A protein surface that mixes greasy side chains with charged ones asks two things of a binder at once: cover the nonpolar parts, and leave no charge cut off from both water and a partner. This site on bacterial phosphoribosyl-ATP diphosphatase is such a surface, built mostly from helices. The binder is a 63-residue miniprotein that meets it with its second and third helices and the loop between them.

Target: MSQIFKELEQMIAERQKQNEPRFYTCRLLTEGTLVERKVNEEAYELIEAAFKGQRGDILYEATDLIFHFLVLLRKYGISLEEIEKELRKRRKDHENR

Starting binder: MKQMTLEEMQAIVEAILRKSPGHSTARLFRRKLEEHADDLDDPAVNMHMQLLLAIAVASFRSQ

The two are predicted to dock like this:
């Protein structure tokens, strides 16, 4: 797993422990449906950038989506490590069939 | 990653827009920075915004 994604995940987890409303990350983690709405919004912006075909905009919007996606996973207690294990399990199960 | 101030991020994006006022990725970043101007003391947001700025800079240099 990429070190930069682990670093971002760790910083998000630290904000969760702090649970201070002055931090945007904490507001994403705790306010109603905020992070879910941001993920939906950023996904739309990524798709819009993809239709325009501008590589810089696609990379930008994808990066913004990934940040909010990681916060959403954290809100529900899911880590990237858990996702990796799930994918490895599904691949192994497929290979044994 | 070293924290970056609002003023530092603003100086970089405005320098890009001074040379290329229509640069789409830099315009996206300027709007996002305005939205999060008060959020940069959050280290996760600060790192995220630095990465978005780096993408805008790279996009400008490749044009």

Every structure and every effect on binding here is a computer prediction, not a measurement. Each mutant is made from the best design so far, called the working design, and compared with it.

The first mutation is histidine 36 to tryptophan, in the binder's second helix, where the histidine rests against the target's Tyr24. The predicted effect is negative, and histidine stays. Tryptophan keeps that contact and also reaches target Phe67 and His68, so the contacts alone do not explain the loss.

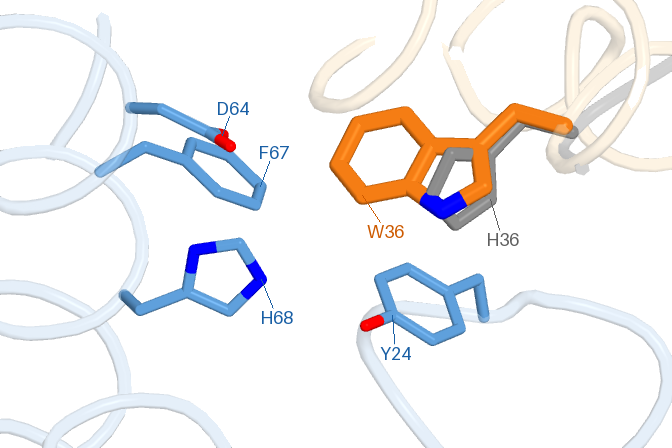
Histidine 36 to tryptophan, with the old side chain in gray, the new one in orange, and target Tyr24, Asp64, Phe67 and His68 in blue. Each close-up shows one of several predicted models, with close polar atoms joined by dashes; the discussion ignores those that don't recur across predictions.

Alanine 44 to valine enlarges a residue early in the third helix that touches target Met11. Predicted affinity decreases sharply. Valine contacts the target's Met11, Ile12, Arg15 and Phe67, while binder Asp42 loses its packing against Arg15. The branched side chain may be crowding a space that fits a methyl group.

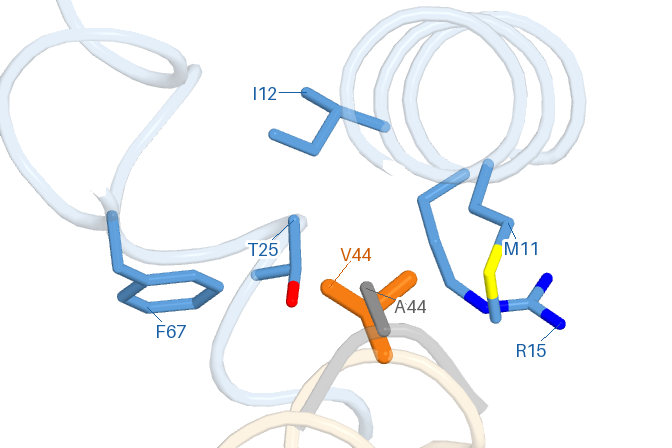
Alanine 44 to valine, among target Met11, Ile12, Arg15, Thr25 and Phe67.

In the second helix, leucine 28 to lysine replaces a residue that lies against target Asp57 and Tyr60 and makes a backbone hydrogen bond to the tyrosine. This mutant is expected to be a stronger binder, and it becomes the working design. Lysine preserves those contacts and adds a salt bridge to target Glu61. Its hydrocarbon stem probably does the leucine's job, while its positive tip suits the acidic surroundings.

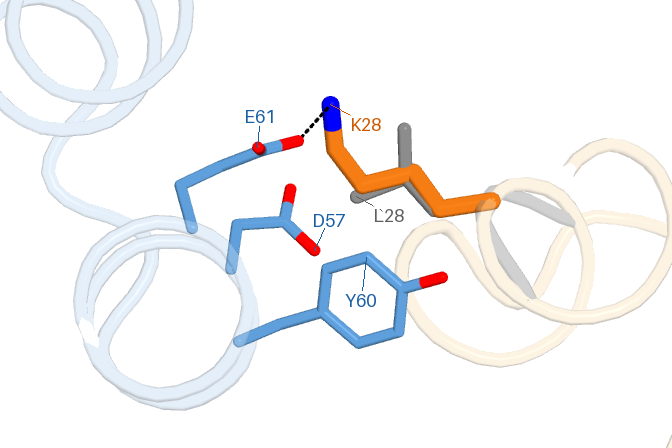
Leucine 28 to lysine, beside target Asp57, Tyr60 and Glu61.

Alanine 44 to glycine removes the methyl group that meets target Met11. The result is a large predicted loss. Glycine only grazes the target's Leu8, Met11 and Phe67, and binder Asp42 gains a salt bridge to target Arg15 but loses a hydrogen bond to the backbone of Tyr24. Glycine may leave a gap and loosen the helix. Together with valine, it suggests a narrow size window, and alanine stays.

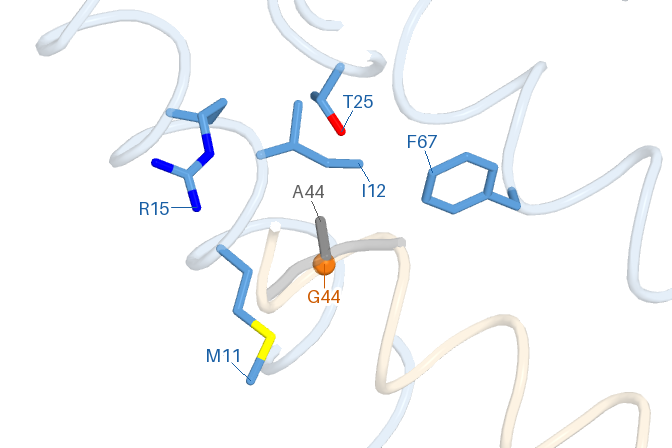
Alanine 44 to glycine, with target Met11, Ile12, Arg15, Thr25 and Phe67.

Next door, proline 43 to tyrosine changes the start of the third helix, where proline leans on target Arg15. By the model, this mutant is less likely to bind. Tyrosine makes only glancing contact with target Met11 and Arg15, although binder Asp42 again pairs with that arginine. The compact, rigid proline may shape this corner in a way that a large aromatic residue cannot.

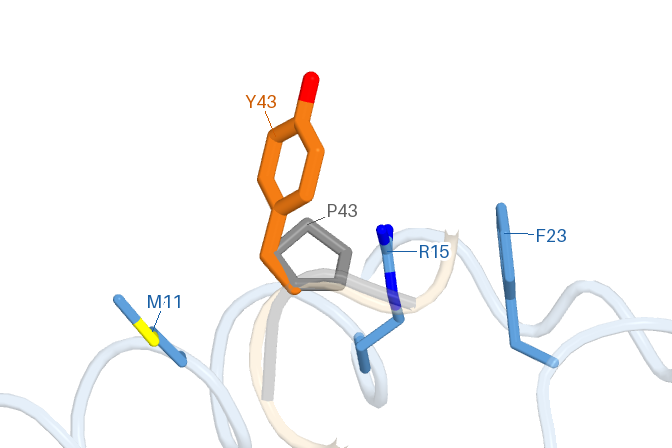
Proline 43 to tyrosine, near target Met11, Arg15 and Phe23.

Farther along that helix, isoleucine 55 to tryptophan alters a contact with target Leu59, Tyr60 and Thr63. Predicted affinity is essentially unchanged, so isoleucine remains. Tryptophan touches the same three residues and adds a hydrogen bond to Thr63. There seems to be room here, but a new hydrogen bond may only replace one previously made with water.

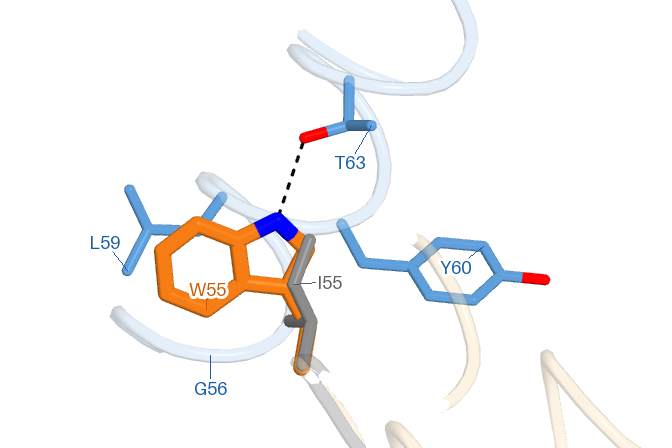
Isoleucine 55 to tryptophan, alongside target Gly56, Leu59, Tyr60 and Thr63.

Lysine 28 to arginine exchanges one positive residue for another where lysine lies along target Asp57 and Tyr60 and pairs with Glu61. The predicted effect is neutral, and lysine is kept. Arginine retains these contacts and adds salt bridges to target Glu45 and Asp57, but it also approaches the target's positive Lys52. The extra attraction and repulsion may cancel, or one positive charge may already supply most of the benefit.

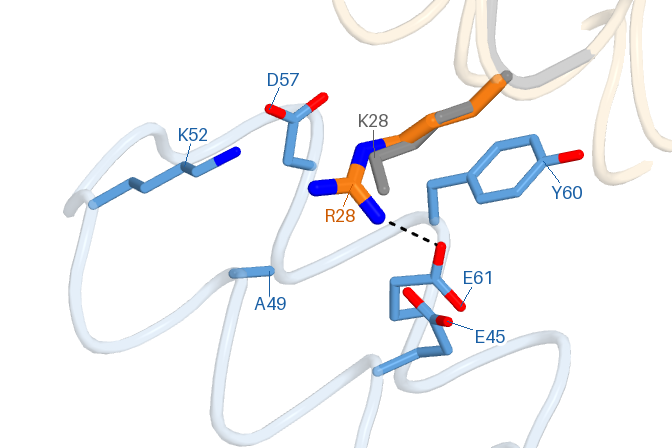
Lysine 28 to arginine, with target Glu45, Lys52, Asp57, Tyr60 and Glu61.

In the binder's third helix, leucine 52 to phenylalanine changes a side chain seated against target Tyr60 and Thr63. Predicted affinity falls steeply. The model finds no reliable placement for this mutant, so there are no new contacts to interpret. One possibility is that a broad, rigid ring cannot fit where the helices meet.

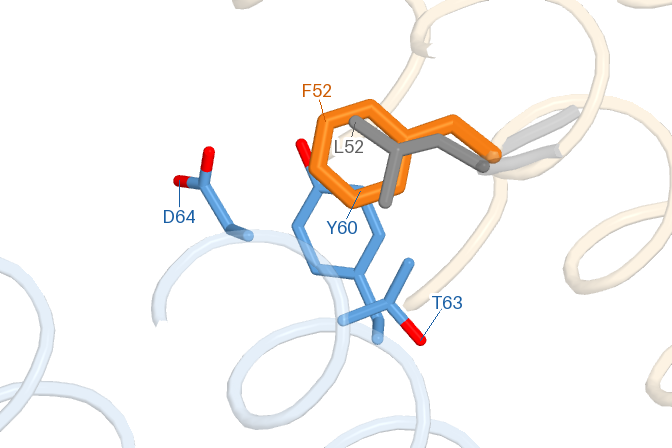
Leucine 52 to phenylalanine, by target Tyr60, Thr63 and Asp64.

Valine 45 to phenylalanine puts the same ring two turns earlier, where valine touches target Tyr24. Predicted affinity increases, and the working design now carries both Lys28 and Phe45. The ring spans target Tyr24 and Phe67, plausibly filling an aromatic patch that valine is too short to cover. Other contacts shift too: binder Lys32 settles against target Tyr60, and binder Asp41 and Pro43 against target Phe23. Meanwhile, binder Glu35 loses its salt bridge to target Lys38, and binder Asp42 its packing against target Arg15.

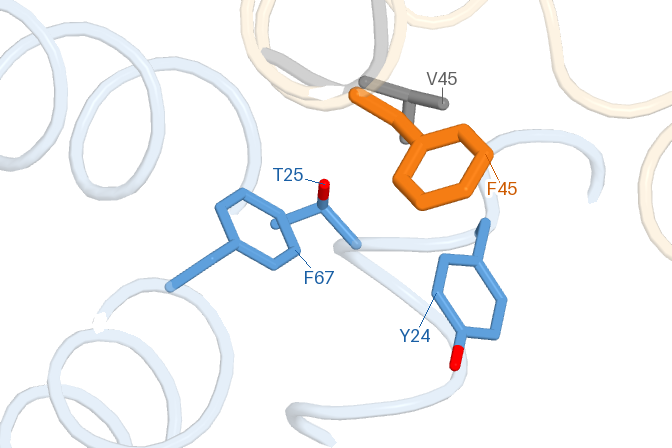
Valine 45 to phenylalanine, next to target Tyr24, Thr25 and Phe67.

In the binder's loop, aspartate 41 to glycine deletes a side chain that pairs with target Arg22 and touches Phe23. The model sees little difference, and aspartate stays. Glycine merely brushes Phe23, and the salt bridge is gone. That charge pair probably contributes little, as is common when water can compete for both partners.

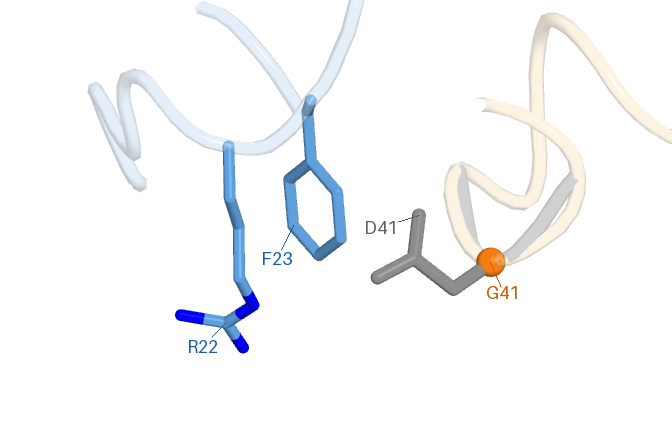
Aspartate 41 to glycine, near target Arg22 and Phe23.

Aspartate 42 to isoleucine changes the next loop residue, which touches target Phe23 and hydrogen bonds to the target's backbone at Tyr24 and Thr25, as well as to that threonine's side chain. The predicted effect is strongly negative. No dependable bound arrangement emerges. Isoleucine's side chain cannot accept hydrogen bonds, so the loop has likely lost an anchor.

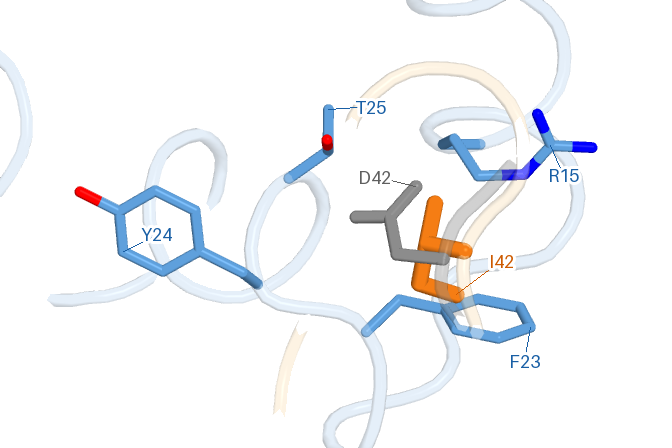
Aspartate 42 to isoleucine, laid onto the working design's pose, with target Arg15, Phe23, Tyr24 and Thr25.

Leucine 52 to methionine returns to the third helix, where the leucine now contacts target Tyr60, Thr63 and Asp64. This mutant is expected to bind about as well, and leucine is retained. Methionine reaches the same three residues. Set beside phenylalanine, this suggests that the space accepts a pliable nonpolar chain of about leucine's size more readily than a ring.

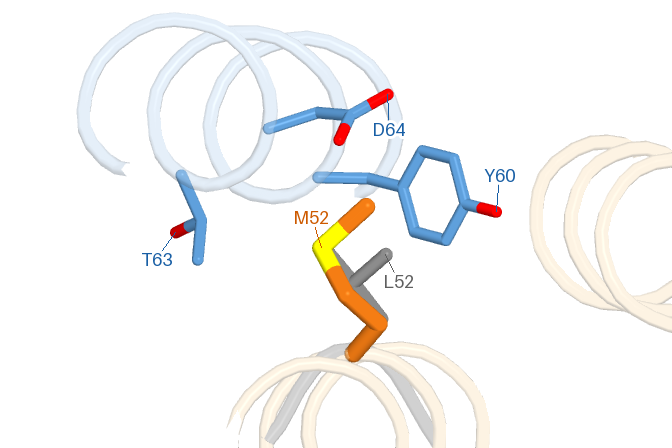
Leucine 52 to methionine, against target Tyr60, Thr63 and Asp64.

Lysine 19 to glutamate reverses a charge in the binder's first helix, at a position with no lasting target contact. Predicted affinity holds steady, and the mutation is not kept. Glutamate also makes no consistent contact, so this charge is presumably too remote to matter.

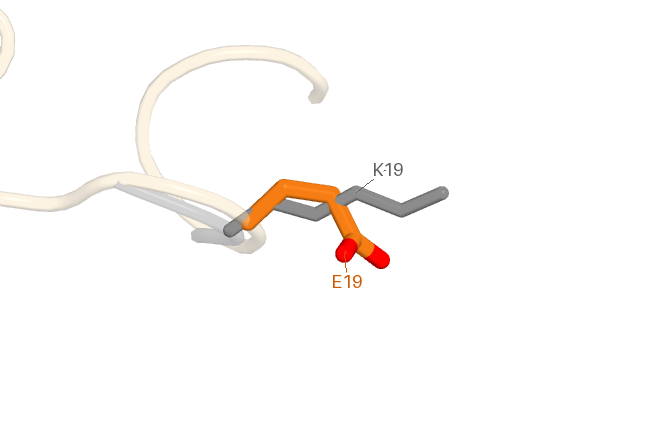
Lysine 19 to glutamate, with no target residue close enough to draw.

Lysine 32 to leucine removes a charge from the second helix. The lysine forms salt bridges with target Glu42 and Asp64 and lies against Tyr60 and Asp64, but it also sits near the target's positive Lys38. The mutant is expected to be a weaker binder. Leucine scarcely reaches Tyr60, and losing both salt bridges apparently outweighs any relief from repulsion.

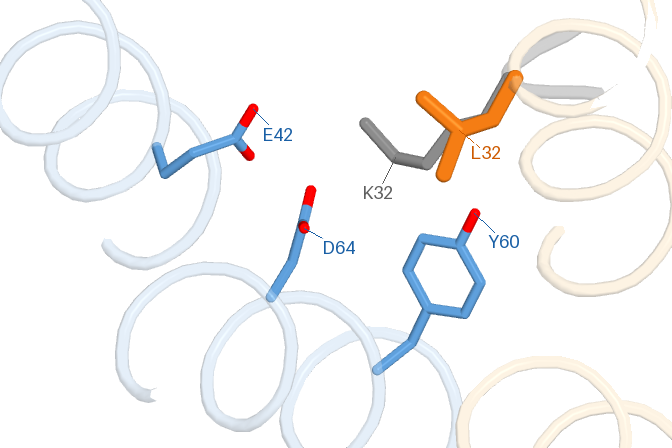
Lysine 32 to leucine, facing target Glu42, Tyr60 and Asp64.

Proline 43 to tryptophan revisits the start of the third helix, where proline now touches both Arg15 and Phe23 of the target. The outcome is a predicted loss. Like tyrosine, tryptophan only skims target Met11 and Arg15. Binder Asp42 gains a salt bridge to that arginine, while binder Met47 parts from target Ile4. Neither aromatic residue seems able to reproduce proline's close fit.

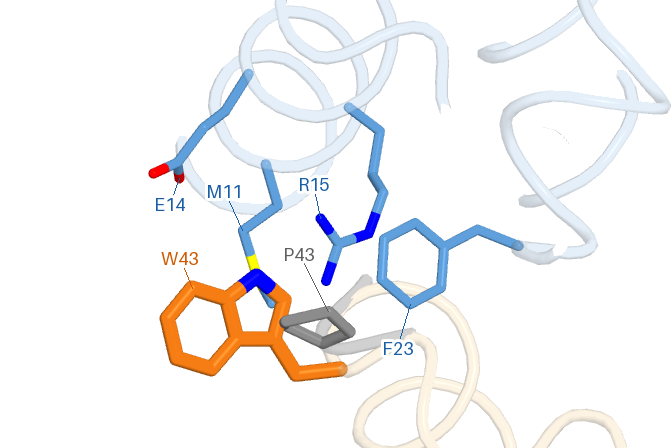
Proline 43 to tryptophan, with target Met11, Glu14, Arg15 and Phe23.

Aspartate 42 to alanine shortens the loop residue that touches target Phe23 and hydrogen bonds to target Tyr24 and Thr25. By the model, this mutant is far less likely to bind. Alanine still meets Phe23, but the hydrogen bonds vanish. Since small and bulky nonpolar replacements both fare badly, the missing carboxylate is a likelier cause than size.

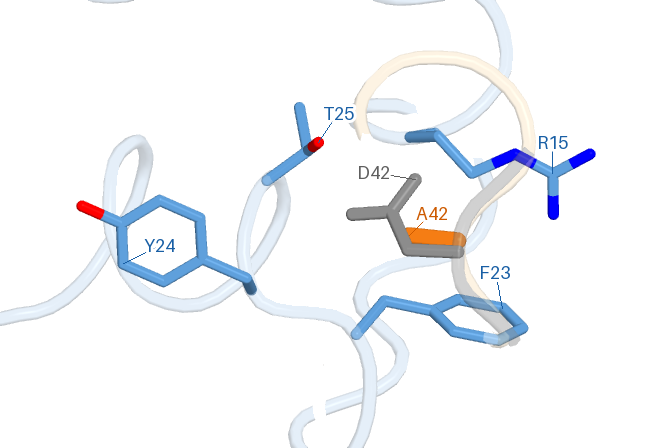
Aspartate 42 to alanine, beside target Arg15, Phe23, Tyr24 and Thr25.

Methionine 47 to phenylalanine changes a third-helix residue covering target Ile4, Leu8 and Met11. There is no clear predicted gain or loss, so methionine stays. Phenylalanine covers the same trio, which suggests that this greasy patch is not fussy about shape.

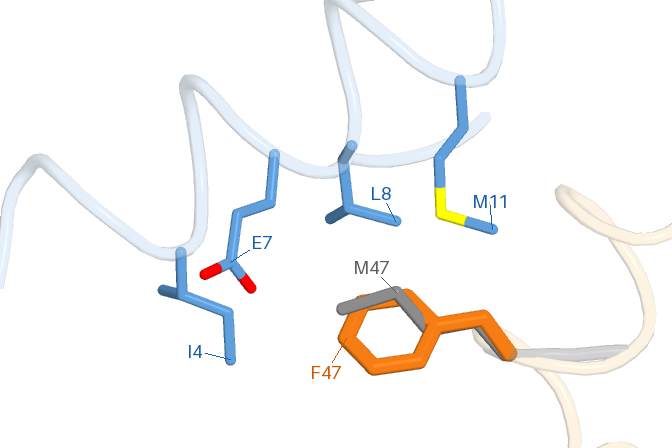
Methionine 47 to phenylalanine, over target Ile4, Glu7, Leu8 and Met11.

In the second helix, phenylalanine 29 to leucine replaces a ring resting on target Tyr60. Predicted binding stays level, and the working design is unchanged. Leucine also meets Tyr60, so the contact does not appear to need two aromatic rings.

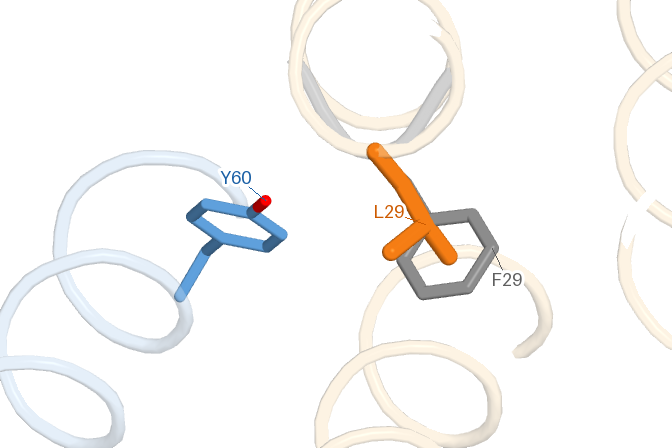
Phenylalanine 29 to leucine, next to target Tyr60.

Phenylalanine 29 to methionine swaps the same ring on target Tyr60 for an unbranched chain. The predicted effect is again neutral, and phenylalanine remains. Methionine maintains the contact, suggesting that several sizeable nonpolar side chains can do this job.

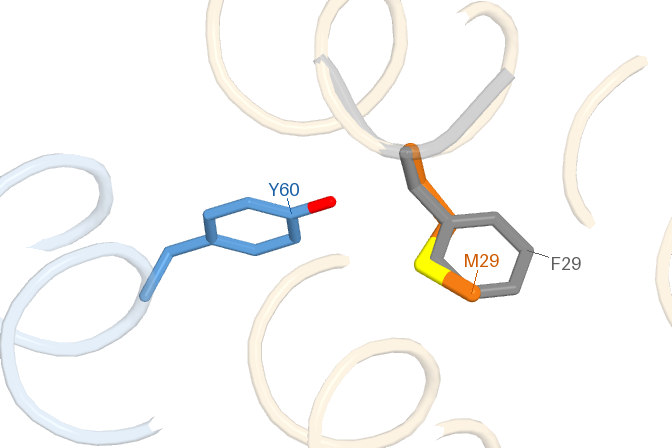
Phenylalanine 29 to methionine, next to target Tyr60.

The best design overall carries two mutations, leucine 28 to lysine and valine 45 to phenylalanine. It is expected to be a much stronger binder than the starting design, and its interface is modelled with confidence.

Final binder: MKQMTLEEMQAIVEAILRKSPGHSTARKFRRKLEEHADDLDDPAFNMHMQLLLAIAVASFRSQ

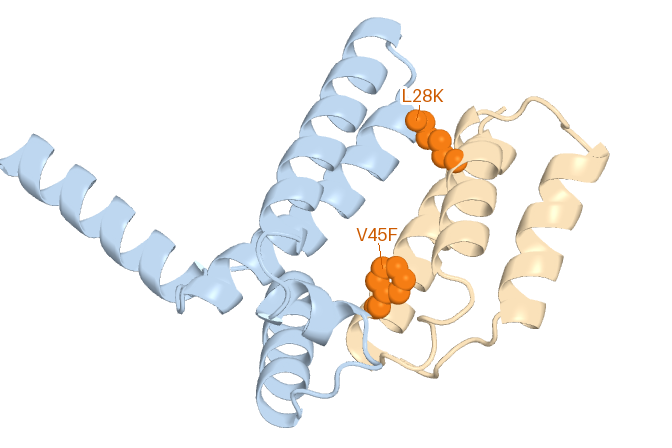
The final complex, with the target in pale blue, the binder in pale orange, and the binder's Lys28 and Phe45 side chains as orange spheres.

The predictions favor a binder that matches this target patch by patch. On the second helix, they favor positive side chains facing the target's acids: lysine or arginine at 28 for Glu61, and lysine at 32 for Glu42 and Asp64. In the loop, they strongly favor aspartate at 42, hydrogen bonded to target Tyr24 and Thr25. On the third helix, they favor proline at 43, alanine at 44, phenylalanine at 45 to span target Tyr24 and Phe67, and leucine or methionine at 52.

Binder positions 29, 47 and 55 accept the other large nonpolar residues tried, and the charges at 19 and 41 seem to matter little. The changes to avoid, by the model, are nonpolar replacements at 32 or 42, a larger or smaller residue at 44, aromatic rings at 43 or 52, and tryptophan at 36. Touching more of the target is not enough for a predicted gain: the side chain also has to suit the space and charge around it.